The starting design was an antibody Fv whose heavy and light chains both sat against a helix-turn-helix transcriptional regulator from Actinomycetes. All structures and outcomes described here were predicted by a model, not measured in an experiment.

Target sequence: MKWNLRLVAAQRGIWRAIDLHRLLTERGMSVSTGKMSNLWSGTPNSLKLDELDIFCAVLDCRVDELLAPEPVTAARAGDSDAAGPELPRQEQ

Starting design: VH: DVQLVESGGGLVQPGGSRKLSCSASGFTIGDSTMHWVRQAPEKGLEWVAYISRGHGLKYYADTVKGRFTISRDDPKNTLFLQMTSLRSEDTAMYYCVRRNYPSINDLVNFWGQGTTLTVSS VL: DIVMTQATSSVPVTPGESVSISCRSSKSLLDFLPVEFLYWFLQRPGQSPQLLIYRVSDRASGVPDRFSGSGSGTAFTLTISRLEAEDVGVYYCMQETPDGITFGAGTKLELK

Modelled complex:
């Protein structure tokens, strides 16, 4: 999974982690400065579904703008290609 | 149909104030990042300010910071540029500009026709 | 602010030719994100600017494929293949970063 947080935030005019952190906190996300830094500069190992809802609300985006599937290098049980189909690109 | 119609230009004296308006139709103004861009007579383009979609974060060019204020009225679907302490170098055509990313890889960009501000004694 | 330099102010052109327009930034646009917000606009005489290219190389909707963008870091190019008479006007590059939004001074294409 590719984590596009900084790109999506930049497209909304949010260039600094501190600005996004404040907006997330205002919307009810309890996240430490350290976790915020990892979300902003790194790739998280996991995300909670309720946190994804808050990201999408704050950034006014769909989840498929934040998370993009990457090709799996090995097929699982012979049908891994079916798990990552081409998604049509559409305007919102 | 998307339309952006700027108004409020005209002649103003140095040190004066003026408020430009941009009436938007065909989309909800708060769902797009909105800009003011100006062009002095026979000169190039200069970005002036923007207000971000949704939260309304505001950014200004150094040349106007402290003198100009961008704002929007979401119920009226209107963008504003409040200008104070006007100088002769603020003389320009002022464009209202929509920039929107409907998806991560796509951009919609639309410019109004502009309104002319002349700062002269 | 990042200075955008279009070294050539005017280029005489003939329909059917290929032409390239250069734009350089005073700072690498890759210093901010791995995606570069670099744009090309055309302003035809008496008209508002029109977006041609965004993100270095992506064509805006309705823009013919004779327009292409390339480059990275500090050096960017707009190429027009098989130029048409309606392609004359002033071409501007623009960048967007946390340091601000700035345009180049413009490159005018005019018929010979």
């Amino acid at each position: 999974m590719k984590w596009n947080l900084r790109l999506v935030a930049a497209q909304r005019g949010i260039w600094r982690a501190i600005d996004l952190h404040r907006l997330l906190t205002e919307r009810g996300m309890s996240v430490s400065t350290g976790k915020m830094s990892n979300l902003w500069s790194g790739t998280p190992n996991s995300l909670k579904l309720d946190e994804l809802d808050i990201f999408c609300a704050v950034l006014d985006c769909r989840v498929d703008e934040l998370l993009a599937p990457e090709p799996v290098t090995a097929a699982r049980a012979g049908d891994s290609d079916a798990a990552g189909p081409e998604l049509p690109r559409q305007e919102q | 149909d998307v339309q952006l119609v700027e108004s409020g230009g005209g002649l103003v004296q140095p040190g004066g104030s003026r408020k430009l308006s941009c009436s938007a139709s065909g989309f909800t103004i708060g769902d797009s990042t909105m800009h003011w861009v100006r062009q002095a007579p026979e000169k190039g383009l200069e970005w002036v300010a923007y207000i971000s979609r949704g939260h309304g974060l505001k950014y200004y060019a150094d040349t106007v910071k402290g003198r100009f204020t961008i704002s929007r009225d979401d119920p009226k679907n209107t963008l504003f540029l409040q200008m104070t302490s006007l100088r002769s170098e603020d003389t320009a055509m002022y464009y209202c500009v929509r920039r929107n990313y409907p998806s991560i890889n796509d951009l919609v960009n639309f410019w109004g026709q502009g309104t002319t501000l002349t700062v002269s004694s | 602010d990042i200075v955008m330099t279009q070294a050539t102010s005017s280029v005489p052109v003939t329909p059917g030719e290929s032409v390239s327009i250069s734009c350089r930034s005073s700072k690498s646009l890759l210093d901010f994100l791995p995606v570069e917000f670099l744009y090309w606009f055309l302003q035809r005489p008496g008209q508002s600017p029109q977006l041609l290219i965004y993100r270095v190389s992506d064509r805006a909707s309705g823009v013919p494929d004779r327009f292409s963008g390339s480059g990275s870091g500090t050096a960017f190019t707009l190429t027009i293949s098989r130029l048409e008479a309606e392609d004359v006007g002033v071409y501007y590059c623009m960048q967007e970063t946390p340091d601000g939004i700035t345009f180049g001074a413009g490159t005018k294409l005019e018929l010979k």

Binder residues carry the prefix H: (heavy chain) or L: (light chain), and unprefixed residues belong to the target. Numbering is sequential along each chain.

The light chain covered the target's R6, L7, A10, Q11 and W15, with L:F37 reaching all but the first. H:I104 lay against N4, L7, V8 and E65. In CDR-H2, H:Y50 hydrogen-bonded to W15, H:H55 rested on L23, and H:R53 formed a salt bridge with D60. Each trial changed the parent sequence, meaning the best design up to that point.

The first trial combined H:S52R, H:R53K and H:P102N. The serine had grazed R12 and G13, the arginine had lain against R12 and D60, and the proline had brushed R62 and E65. Predicted binding was weaker, and the changes were dropped. H:R52 hydrogen-bonded to the backbones of R12 and V58, and H:K53 kept the salt bridge, but the bonds from H:53 and H:55 to the target backbone were lost. A bulky cation beside R12 may have disturbed its neighbours, although no change was tested alone.

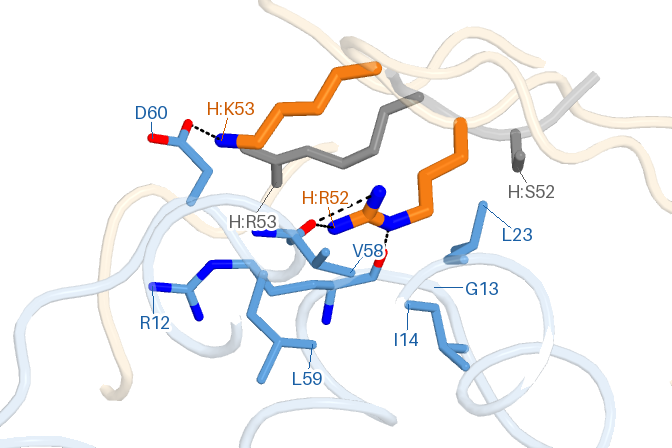
H:S52R and H:R53K near target R12, V58 and D60, with old side chains in gray, new ones in orange and target residues in blue. Only one of the repeated predictions is pictured each time, with dashes for its possible hydrogen bonds; some don't hold up in repeat predictions, and the text doesn't count them.

Next came H:I104L and L:F32L. The isoleucine had touched N4, L7, V8 and E65, while the phenylalanine's backbone had bonded to R6. Computed binding held level, and the parent sequence stayed. H:L104 lay against only L7, but its backbone bond to Q11 survived, as did that from L:32 to R6. Main-chain bonds can outlast a side-chain swap, which may explain the tolerance.

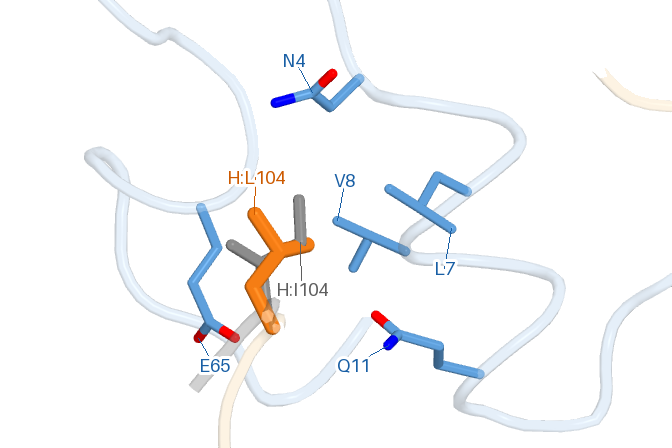
H:I104L among target N4, L7, V8, Q11 and E65.

H:Y101F and H:P102N replaced a tyrosine resting on Q11 and the proline near R62 and E65. The pair was predicted to be harmless but was not kept. H:F101 still covered Q11, and H:N102 only skimmed R12 and E65, suggesting that neither the tyrosine hydroxyl nor the proline ring was essential.

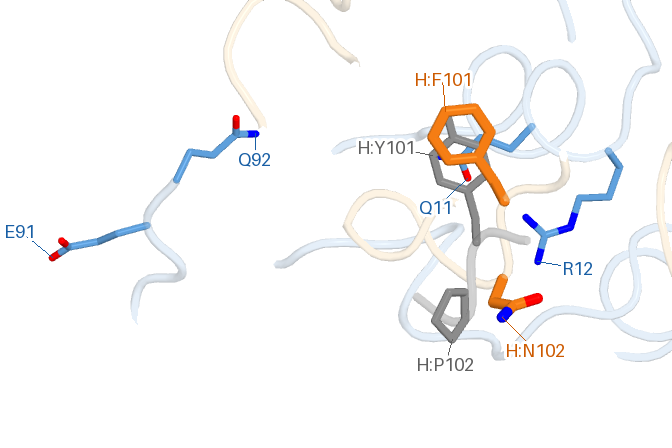
H:Y101F and H:P102N beside target Q11 and R12.

The fourth trial made H:Y101N, H:V108N and L:F32L. The tyrosine had contacted Q11 and the phenylalanine R6, whereas the valine had no lasting target partner. Predicted affinity decreased, so the parent sequence stood. Neither asparagine engaged the target steadily, and L:L32 only grazed R6. Losing the ring against Q11 was a plausible cause, since phenylalanine had served there, though H:V108N could also have unsettled the loop.

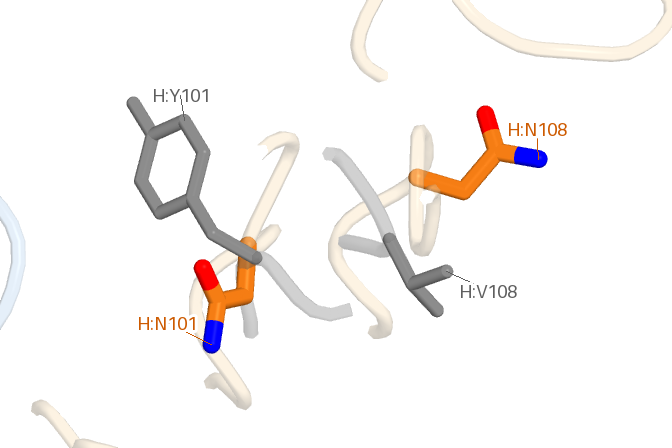
H:Y101N and H:V108N, with the old binder laid onto the new pose.

H:I104P and L:F32I again altered the isoleucine lying along L7 and V8 and the phenylalanine bonded to R6. By the model, this design was about as likely to bind, and it was set aside. H:P104 retained E65 and the bond to Q11 but left the hydrophobic patch, and L:I32 scarcely reached R6. New CDR-H2 contacts with G13 and W15 may have compensated.

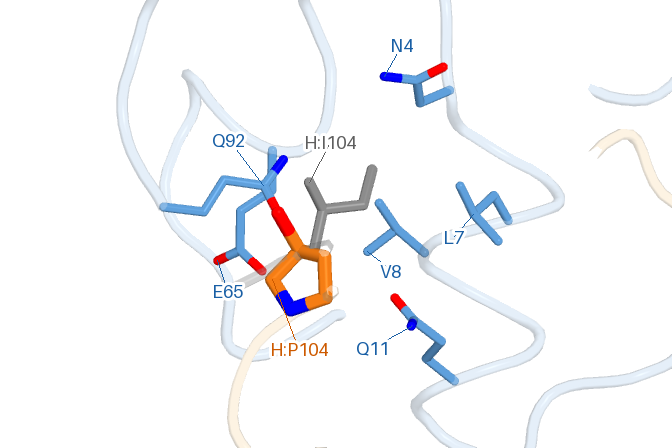
H:I104P with target N4, L7, V8, Q11 and E65.

In the light chain, L:R55S and L:P98K replaced an arginine at the fringe of Q11 and a proline against W15. Predicted affinity was essentially unchanged, and neither was adopted. The serine made no stable contact, while the lysine still lay against W15, perhaps because its methylene chain could stand in for proline. The pose shifted, trading some light-chain contacts with L7 and Q11 for contacts with R6 and L23.

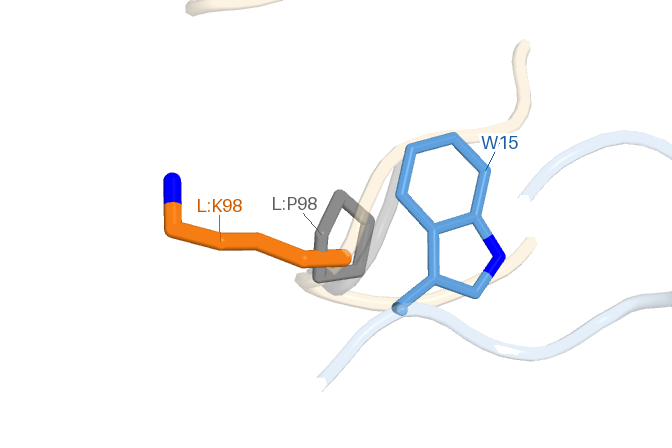
L:P98K beside target W15.

The seventh trial paired H:L57F with L:L33H. The heavy-chain leucine had brushed G13, I14 and R22, and the light-chain leucine had pressed against R6 and W15. Computed binding stayed about the same, leaving the parent sequence in place. In a shifted pose, H:F57 reached L23, while L:H33 bonded to the R6 backbone and touched L7 and W15. Contacts lost elsewhere with G13, Q11 and W15 possibly offset these gains.

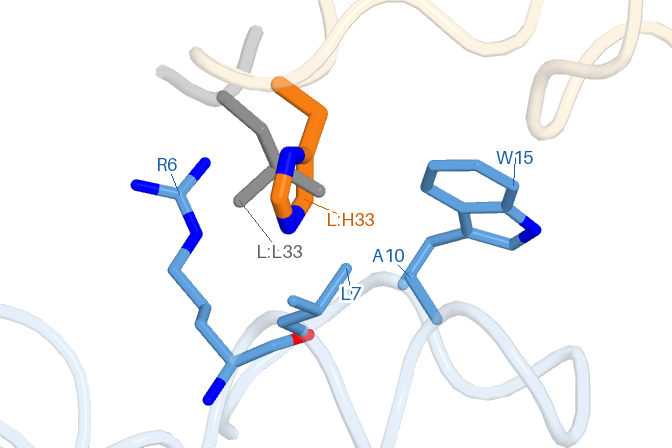
L:L33H among target R6, L7, A10 and W15.

H:P102G and L:F37V changed the proline near R62 and E65 and the phenylalanine spanning L7, A10, Q11 and W15. Computed binding went down sharply, and both were discarded. The valine held none of those contacts, and H:I104 lost N4, L7 and its bond to Q11. Both chains thus gave up contacts on the same helix with little in return, the likely reason for the drop. The smaller side chain, a loop loosened by glycine, or both could have been responsible.

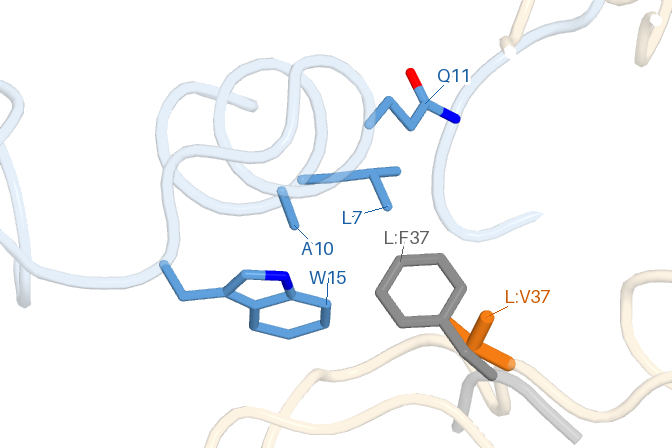
L:F37V facing target L7, A10, Q11 and W15.

The ninth trial brought together H:Y50R, H:R53K and L:F37E. The tyrosine had met G13 and W15, the arginine R12 and D60, and the phenylalanine the patch around L7. Predicted binding was neither stronger nor weaker, and the parent sequence remained. L:E37 had no steady partner and H:K53 left D60, but the pose shifted, H:R50 bonded to the A10 backbone, and CDR-H2 gained contacts with R12 and G13. The ring at L:37 therefore seemed replaceable when the interface could rearrange.

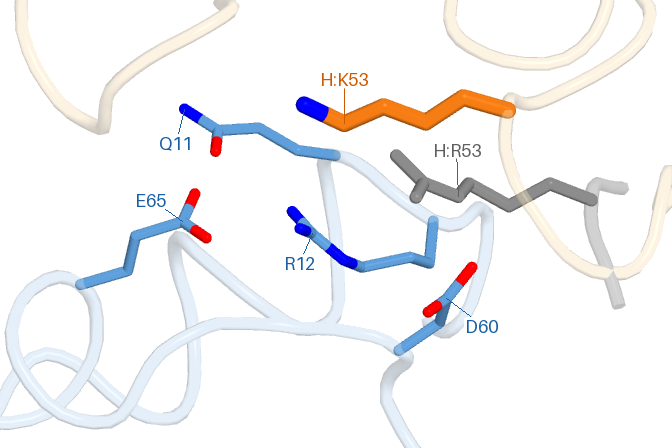
H:R53K with target Q11, R12, D60 and E65.

H:L57I and H:Y59F altered two lightly engaged residues, the leucine near G13, I14 and R22 and the tyrosine near G13, W15 and D19. The changes were predicted to be harmless and were not carried forward. H:I57 settled against I14, while H:F59 had no persistent contact. The gain at I14 may have been balanced by looser packing elsewhere at L23 and D60.

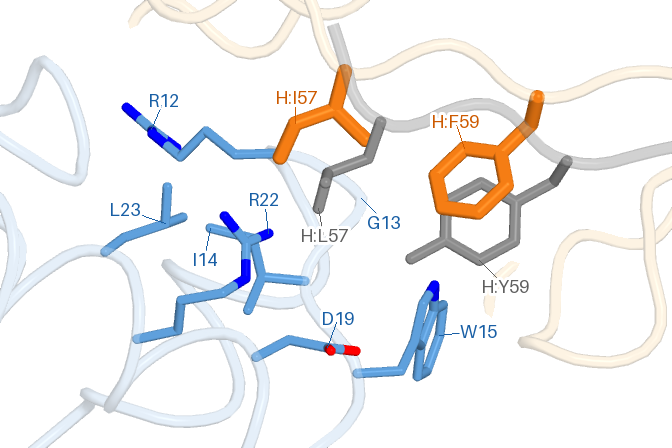
H:L57I and H:Y59F near target G13, I14, W15, D19 and R22.

H:Y50F and H:Y101W exchanged the tyrosine at G13 and W15 and the tyrosine on Q11. Predicted affinity increased, and this design became the parent sequence. H:F50 stayed against G13 without the hydrogen bond to W15, and H:W101 stayed against Q11. The broader indole may have covered the glutamine better, but no new contact explained the gain, and neither change could be credited alone.

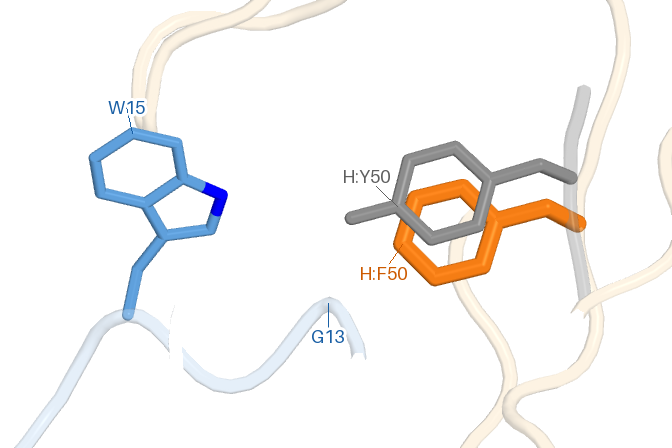
H:Y50F beside target G13 and W15.

The twelfth trial introduced H:R53K and H:N109L. The arginine had touched R12 and bonded to both the side chain and backbone of D60, while the asparagine had no regular target contact. Computed binding hardly moved, and the parent sequence was retained. H:L109 remained unengaged, and H:K53 preserved the salt bridge, suggesting that either cation could serve.

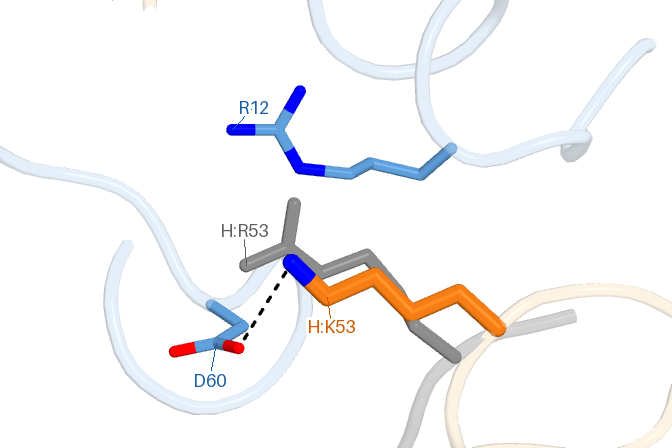
H:R53K with target R12 and D60.

H:F50Y, H:R53K and H:D106T followed, affecting the ring on G13, the arginine at R12 and D60, and an aspartate without a steady target partner. The model found this design about equally likely to bind, and it was not kept. The restored tyrosine bonded to the G13 backbone, the lysine paired with D60, and the threonine stayed unengaged. The hydroxyl at H:50 seemed to matter little, pointing tentatively to H:W101 as the source of the earlier gain.

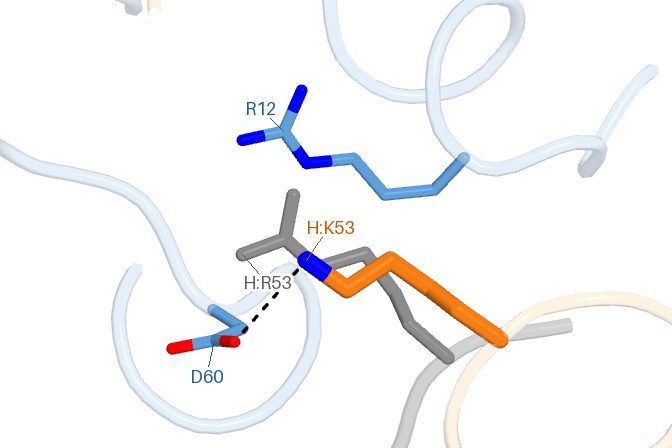
H:R53K near target R12 and D60.

The fourteenth trial combined H:G30R, H:R53K and L:T97S. The glycine had made no stable contact, the arginine had engaged R12 and D60, and the threonine had grazed W15. Together the changes were predicted to be helpful, and all three entered the parent sequence. H:R30 found no steady partner, L:S97 still grazed W15, and H:K53 lay against D60 and bonded to its backbone without a salt bridge. Elsewhere, H:L57 gained L23, H:Y59 gained G13 and H:I104 gained V8, so the benefit may have come indirectly from better seating of the loops.

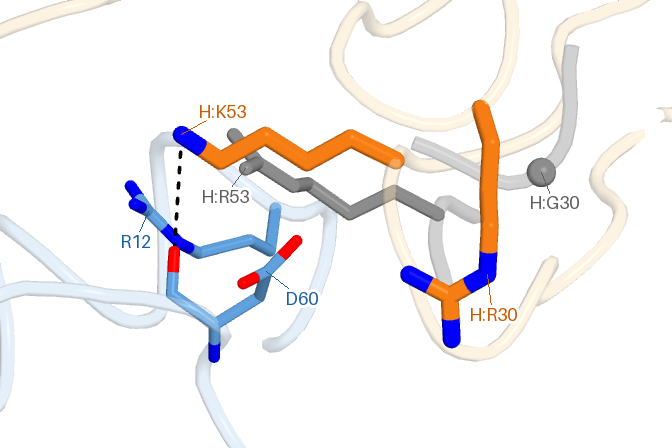
H:R53K and H:G30R with target R12 and D60.

H:I29V and H:H55Y replaced an isoleucine with no lasting target contact and a histidine that, in this parent sequence, bonded to R27 and touched V58. Computed binding went up, and both changes were kept. H:V29 remained unengaged, while H:Y55 lay against L23, R27 and V58. The larger ring plausibly suited the two hydrophobic residues and the arginine's aliphatic stem, although H:I29V may have contributed.

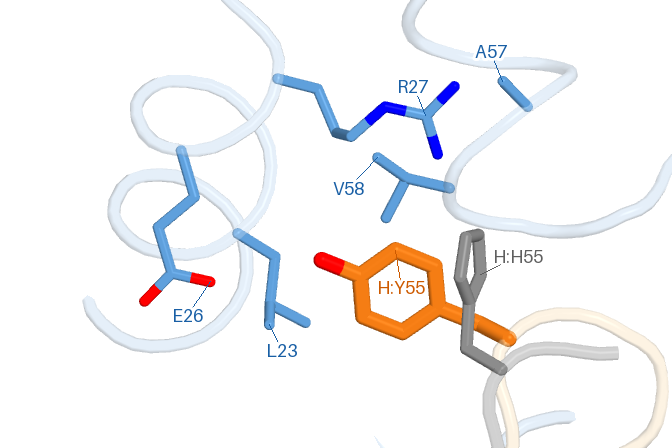
H:H55Y among target L23, E26, R27, A57 and V58.

That design was the best overall, carrying H:I29V, H:G30R, H:Y50F, H:R53K, H:H55Y, H:Y101W and L:T97S. Its predicted binding was far stronger than that of the starting design, and its interface was modelled with confidence.

Final design: VH: DVQLVESGGGLVQPGGSRKLSCSASGFTVRDSTMHWVRQAPEKGLEWVAFISKGYGLKYYADTVKGRFTISRDDPKNTLFLQMTSLRSEDTAMYYCVRRNWPSINDLVNFWGQGTTLTVSS VL: DIVMTQATSSVPVTPGESVSISCRSSKSLLDFLPVEFLYWFLQRPGQSPQLLIYRVSDRASGVPDRFSGSGSGTAFTLTISRLEAEDVGVYYCMQESPDGITFGAGTKLELK

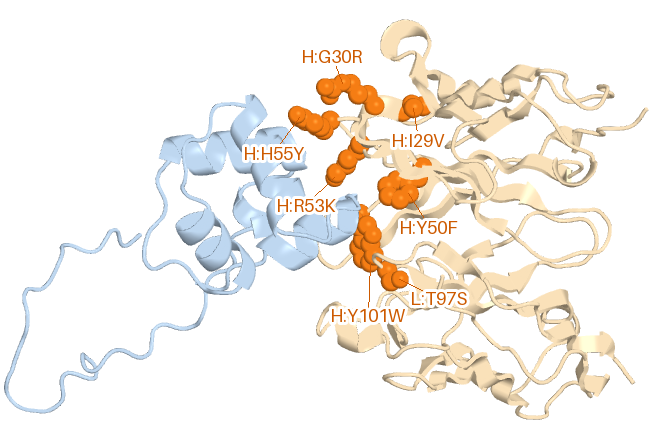
The whole final complex, with the target in pale blue, the binder in pale orange and side chains that differ from the start as orange spheres.

Against this target, the predictions favored aromatic and hydrophobic cover for the stretch from R6 to W15. L:F32, L:L33, L:V35, L:F37, L:P98 and H:I104 supplied much of it, supported by backbone bonds from L:32 to R6 and from H:104 to Q11. Those two positions accepted other nonpolar side chains. The predictions also favored an aromatic ring at H:101 against Q11, with tryptophan in the best designs.

In CDR-H2, the favored arrangement placed tyrosine at H:55 across L23, R27 and V58, a hydrophobic residue at H:57 near I14 and L23, and rings at H:50 and H:59 beside R12 and G13. Either lysine or arginine suited H:53 next to D60, and the salt bridge itself appeared optional. The changes to avoid, each implicated only in combination, were arginine at H:52, asparagines at H:101 and H:108, and above all glycine at H:102 together with valine at L:37, which left the patch around L7 and Q11 poorly covered.